# A nanobody against a Chitinophaga immunity protein

The binder covers a patch of helix and strand on immunity protein 50 of a Chitinophaga polymorphic toxin system. The helical part offers isoleucines and a lysine, while the main strand mixes hydrophobic residues with glutamates. Nothing here is measured experimentally: structures and binding effects are computed predictions.

Target sequence: MSKEIIDKINSITKGLHFFEFSVLSYKKGILEIAGSKDMIYYRNIKIIFRDVYAIIGTLEWKIIPDELCVDVIPYEDAKDLTSGYWFYSDLSVFKFNCDDTLPTYIIAKTIELEEQLLAQYELE

Starting nanobody: DVQLVESGGGLVQAGGSLRVSCAASGRTFSTHAMGWFRQAPGKEREFVAAITALYGLTYYADSVKGRFTISRDSAKNTVYLQMNSLKPEDTAVYYCAAMSSRLVSLLPRLDAYDYWGQGTQVTVSS

Structure prediction before any mutation:
Amino acid sequence: MSKEIIDKINSITKGLHFFEFSVLSYKKGILEIAGSKDMIYYRNIKIIFRDVYAIIGTLEWKIIPDELCVDVIPYEDAKDLTSGYWFYSDLSVFKFNCDDTLPTYIIAKTIELEEQLLAQYELE
Amino acid sequence: DVQLVESGGGLVQAGGSLRVSCAASGRTFSTHAMGWFRQAPGKEREFVAAITALYGLTYYADSVKGRFTISRDSAKNTVYLQMNSLKPEDTAVYYCAAMSSRLVSLLPRLDAYDYWGQGTQVTVSS
């Protein structure tokens, strides 16, 4: 399931010169992230992580053109990010490739995708 | 409310092709994900294919990947299922369905769909 969701997110951003992500909220282990071609006017997708253990990086970032925007990385590649509790869990490490900053990592159990195309004035 | 009407079912020889259609009446289905399900005699209804409302992301059951193509024509409020390389085991009643949720993970789930058509029979002879 996670790989299929990641592939669909990457298909949305493929070929774009600009796409931006921003953390919307974190409550009770649920992290919501907006993604948009133009965050001033739109919210195009929402990515939902559940059972979130950690967020390592920034609260906003942009894609790197012509690279995958997100992938799941194996524990061996992520073990230097944290040394702890998640060793014994069903968590995954989701890596966002970020333009002009270090990658943002989210350690969580699941990733979901929700389509949105709402003008920012309609989000209230 | 969304009302769904399937058409295009029929009898076809194995190896042949058939296209079934689903027209919405009432509200536009530009805000709903659309799915195709099928039910063979004596079997449970099973997921075939789905397409999302906004980006047109497509999902297929493993049994139909590479043979079936889902598409939509938003101008006609119609979703299509192009079925190629048909096999006798594809014989079933094909149902069109719509769901209001935009969560992509729900696309293959029968219980996520709020609206259903009456179905169209597809029969593949050997």

Numbering is sequential along each chain, not by antibody convention. Target residues are labelled as such, and all others are the binder's. Initially, the CDR2 loop spans target K8, I12 and E115, while R102 and V104 of CDR3 pair their backbones with those of target E115 and L113.

## The two loops around target E115

The first mutant combines L54R, Y59I and L103I. L54 lies against target E115 and L117, Y59 against target K8, and L103 against target E114. The predicted result is much poorer binding. No reliable complex emerges, so the cause cannot be located.

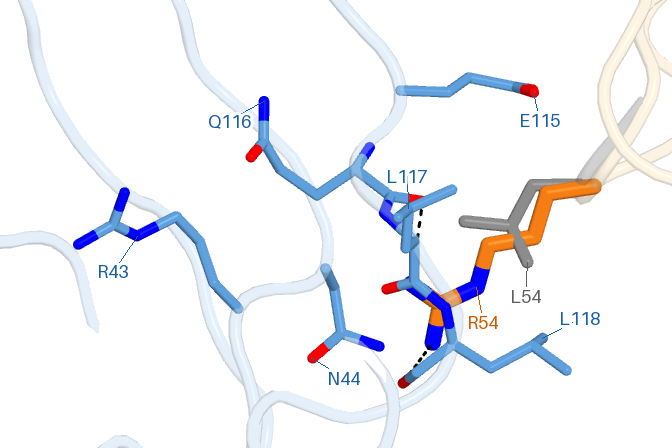
L54R near target E115, Q116 and L117, with the old side chain gray, the new one orange and target residues blue. In every panel, a dashed line is a polar contact in that particular model; the text goes by what most predictions agree on, which may be fewer bonds.

Next come L54K, Y55F and S105N. Beside L54, Y55 touches target I12, I45 and E115, while S105 grazes target I5 and E112. These mutations leave a stronger predicted binder, which becomes the current lead. K54 hydrogen-bonds to the backbone of target Q116, and F55 adds target N44, although A53 loses its backbone bond to target E115. N105 rests on target I5 and E112 and bonds to the backbone of target I111 and L113. Its longer reach plausibly helps, but no mutation is isolated.

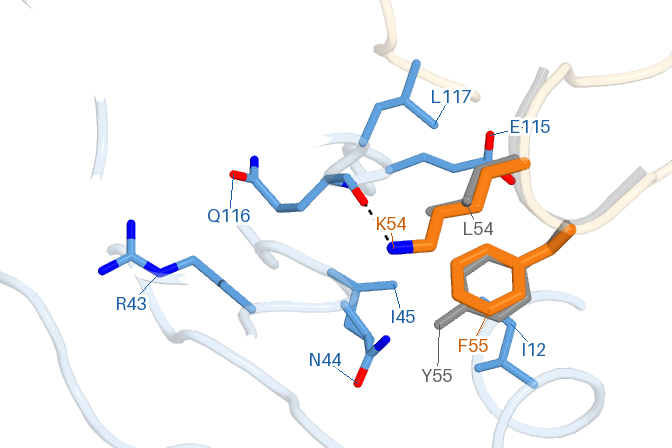
Y55F and L54K beside target I12, N44, I45, E115 and Q116.

In the current lead, T52 hydrogen-bonds to target E115, A53 brushes that glutamate, and Y59 bonds to target E4. Following T52V, A53G and Y59F, the nanobody is expected to bind far less tightly. Its placement becomes uncertain. Valine has threonine's shape without its hydroxyl, so a lost bond to target E115 is one possible cause.

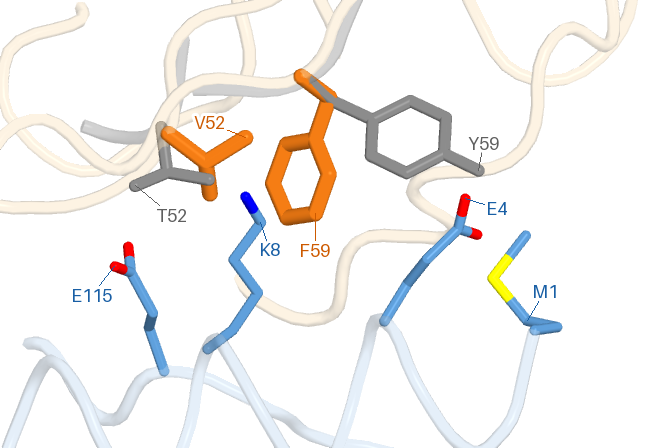
Y59F and T52V laid onto the earlier pose, with target E4, K8 and E115.

## The hydrophobic contacts on helix and strand

G56A, L57F and V104I each add bulk. G56 skims target E115, L57 covers target K8 and I12, and V104 contacts target I5 and L113. The modelled interaction is far weaker than the current lead's. All three keep their partners, so the contacts do not explain the loss.

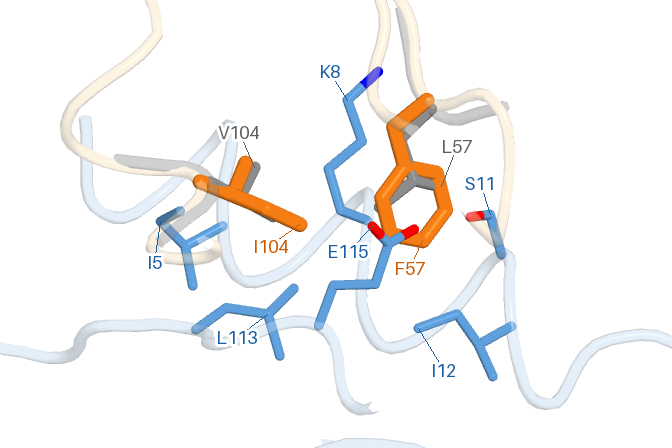
L57F and V104I with target I5, K8, I12 and L113.

Another mutant joins T52V and F55I to V104I, altering the hydroxyl at target E115, the ring against target I12 and I45, and the valine on target L113. The prediction is much poorer binding. No dependable arrangement is found. Both T52V and V104I recur from earlier losses, so removing the ring cannot be singled out.

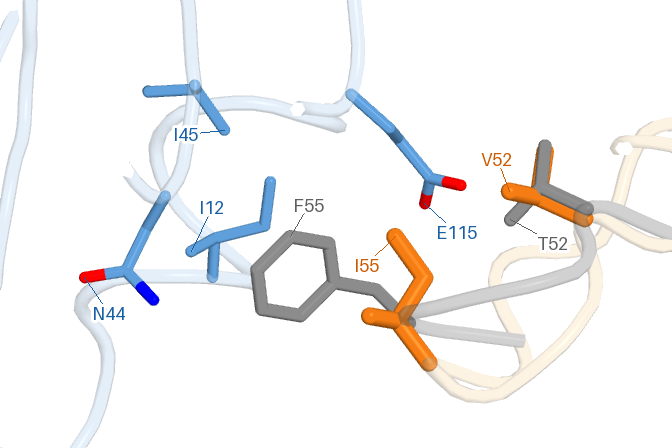
F55I and T52V laid onto the earlier pose, with target I12, N44, I45 and E115.

## The target's exposed backbone

K54L, V104I and N105G replace the side chains that bond to the backbone of target Q116, I111 and L113, along with the valine beside target I5. They leave a far weaker predicted binder. L54 loses target Q116, G105 only grazes target E112, and I104 adds target E115. Losing the asparagine's bonds is a likely cost, although V104I is again a suspect.

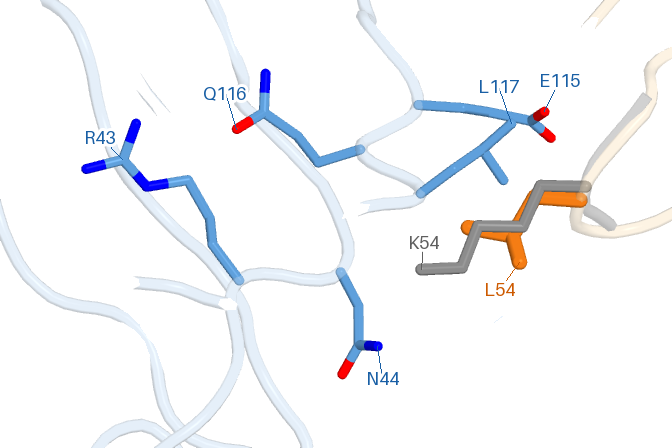
K54L near target E115, Q116 and L117.

G56 scarcely meets target E115, whereas N105 sits against target I5 and E112. Following G56K and N105R, the nanobody is predicted to bind much less tightly. The complex cannot be placed with confidence. Either long, charged side chain may lack room, despite the nearby acidic residues.

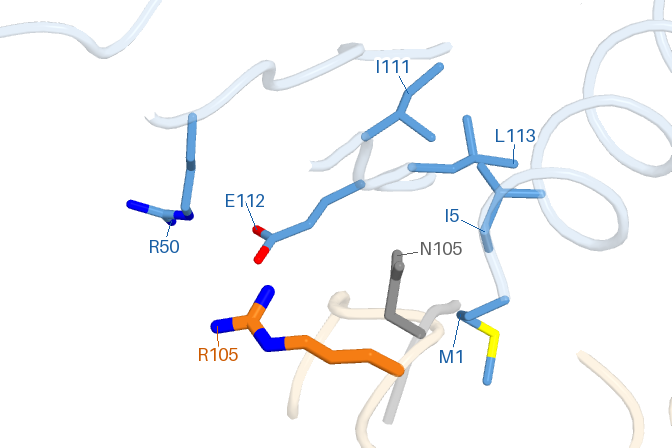
N105R among target I5, I111, E112 and L113.

T58Q and R102Y change residues whose backbones bond to target K8 and E115, respectively; R102 also touches target L117. Carrying both, the binder forms a computed interaction far weaker than the current lead's. No trustworthy pose results, suggesting that side chains can matter even where the backbone supplies the hydrogen bond.

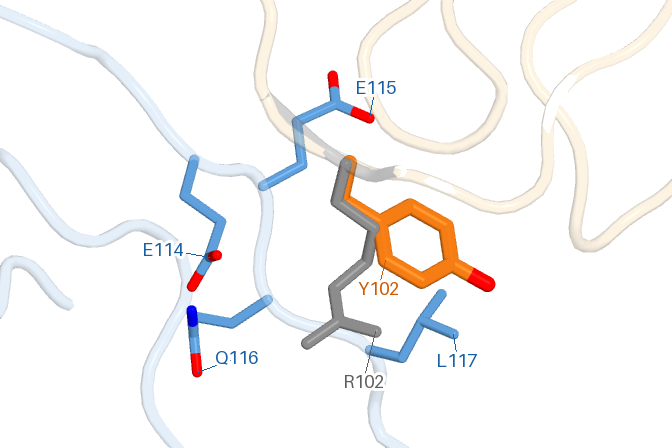
R102Y alongside target E114, E115, Q116 and L117.

## The margins of the patch

S30R and K54V alter a CDR1 serine that brushes target L117 and the lysine bonded to target Q116. The predicted result is improved binding, and this mutant becomes the current lead. R30 makes no lasting contact, and V54 gives up target Q116 while keeping its backbone bond to target E115. The contacts do not explain the gain, though a compact, branched valine might steady the loop.

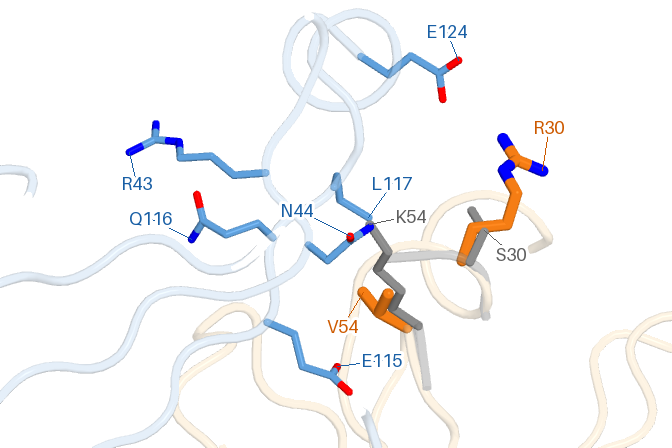
K54V and S30R with target E115, Q116, L117 and E124.

F55W and L103F enlarge the ring on target I12 and I45 and the leucine on target E112 and E114. The pair leaves a weaker predicted binder. W55 trades target N44 for target K37 and R43, while F103 trades target E112 for target I48. The larger groups reach new neighbours but may fit less well.

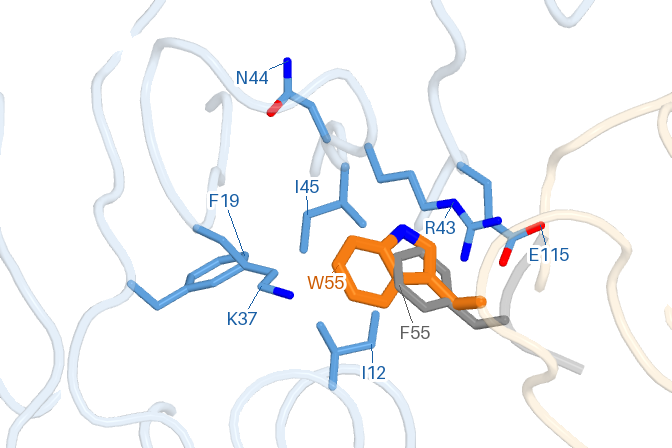
F55W among target I12, K37, R43, N44 and I45.

## The helix and the strand at target E112

Y59 hydrogen-bonds to target E4, S101 has no stable partner, and L103 spans target E112 and E114. Following Y59F, S101N and L103T, the nanobody is expected to bind more tightly and becomes the current lead. F59 lies against target E4 and K8, N101 remains unengaged, T103 keeps only target E112, and V104 loses target I5. The ring may suit the carbon stems of the helix side chains, and a small polar threonine the acidic strand. Y59F is evidently tolerable here, which points toward T52V or A53G in its earlier trial.

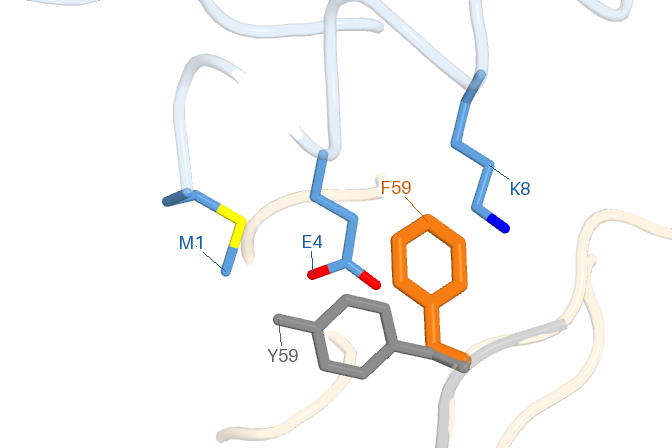
Y59F beside target M1, E4 and K8.

F59Y and N105S restore starting residues in place of the ring on target E4 and K8 and the amide bonded to target I111 and L113. The modelled interaction is weaker than the current lead's. Y59 keeps the same partners, while S105 bonds to target E112 instead. This suggests that asparagine's grip on the strand backbone is the more useful one, though Y59 may contribute to the loss.

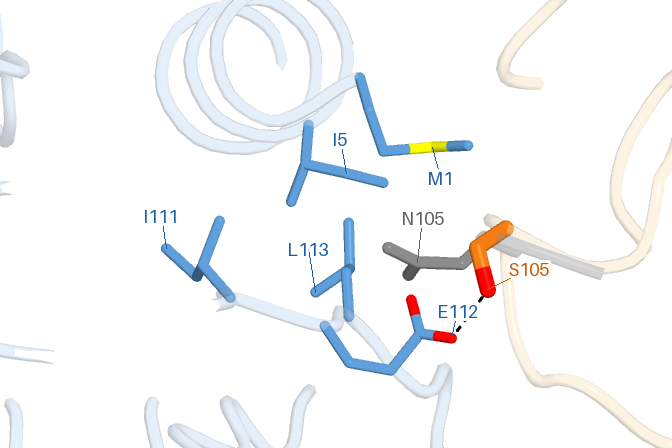
N105S with target I5, I111, E112 and L113.

## CDR2 and its flanking loops

R30G, T52K and T58I replace an unengaged arginine and the threonines bonded to target E115 and, through the backbone, target K8. The prediction is much poorer binding. No convincing complex forms. As with T52V, the missing hydroxyl may be responsible, and a charge opposite to the glutamate's does not rescue this mutant.

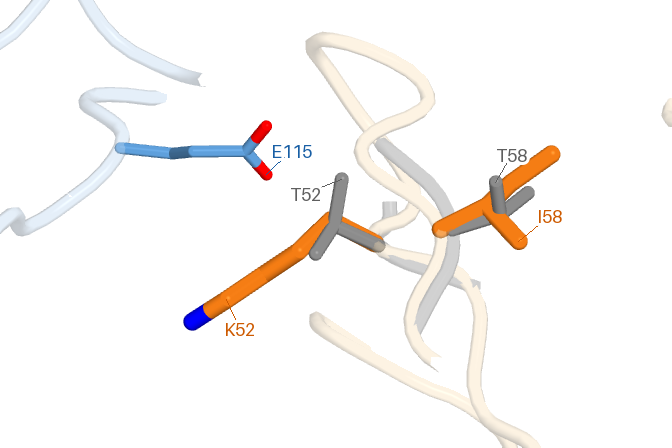
T52K and T58I laid onto the earlier pose, with target E115.

L57I and F59L reshape the residues covering target E4, K8 and I12, while R102G removes a side chain lying on target E115 and L117. Together they leave a far weaker predicted binder. Its position is unresolved, perhaps because helix and strand contacts are disturbed at once.

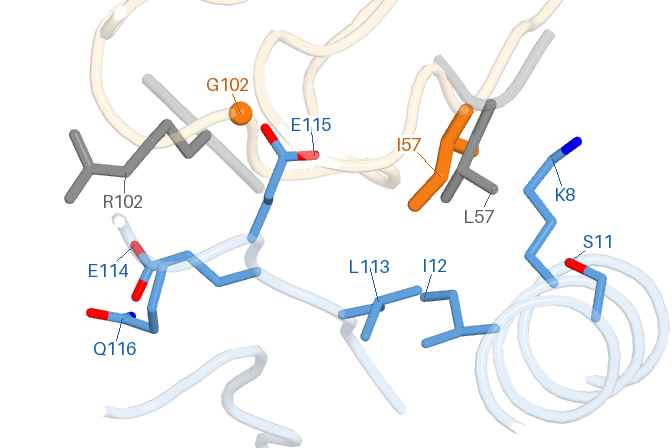
L57I and R102G with target K8, I12, E114 and E115.

V54 now touches target E115, F59 meets target E4 and K8, and P108 skims target M1. Following V54L, F59Y and P108E, the nanobody is expected to bind less tightly. L54 adds target R43, Q116 and L117, R30 reaches target E124, Y59 keeps its partners, and E108 finds none. The wider contact does not explain the loss; removing proline might loosen CDR3.

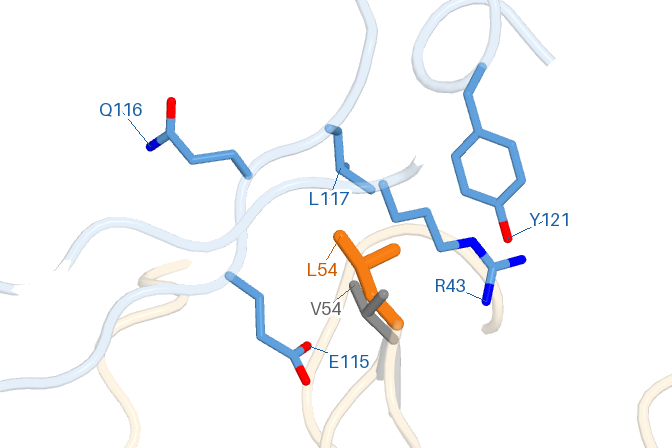
V54L near target R43, E115, Q116 and L117.

A53H and N105K replace the alanine grazing target E115 and the asparagine bonded to target I111 and L113. The computed interaction is far weaker than the current lead's. No reliable pose remains. Histidine may crowd the glutamate, and lysine cannot both donate and accept hydrogen bonds as an amide does.

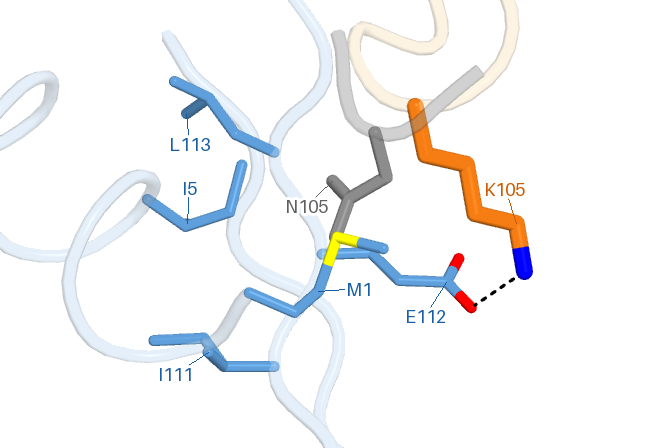
N105K among target I5, I111, E112 and L113.

## The interface as a whole

The best design carries S30R, L54V, Y55F, Y59F, S101N, L103T and S105N. Its predicted binding is far better than the starting nanobody's, and its interface is modelled with confidence.

Final sequence: DVQLVESGGGLVQAGGSLRVSCAASGRTFRTHAMGWFRQAPGKEREFVAAITAVFGLTFYADSVKGRFTISRDSAKNTVYLQMNSLKPEDTAVYYCAAMSNRTVNLLPRLDAYDYWGQGTQVTVSS

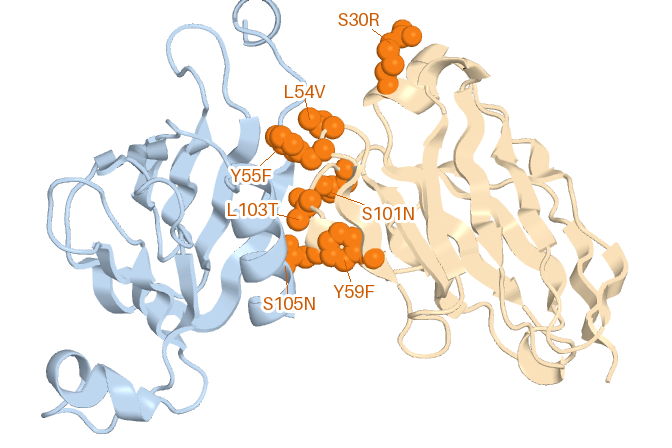
The final complex, with the target pale blue, the binder pale orange and side chains that differ from the start as orange spheres.

Because every mutant combines changes, preferences at single positions are inferences. The predictions favor surrounding target E115 with the T52 hydroxyl, the backbone of positions 54 and 55, and R102. Along the strand, they favor valine at 104, paired with target L113, and asparagine at 105, bonding to the target backbone. Toward the helix, they favor moderate hydrophobic groups: phenylalanine at 55 and 59 and leucine at 57.

Compact residues appear to suit positions 53, 54, 56 and 103. The predictions disfavor replacing T52, R102 or N105, enlarging the residues at 55, 57 or 104, and placing long positive side chains at 52, 56 or 105 merely because the surface is acidic. Touching more of the target does not by itself improve predicted binding.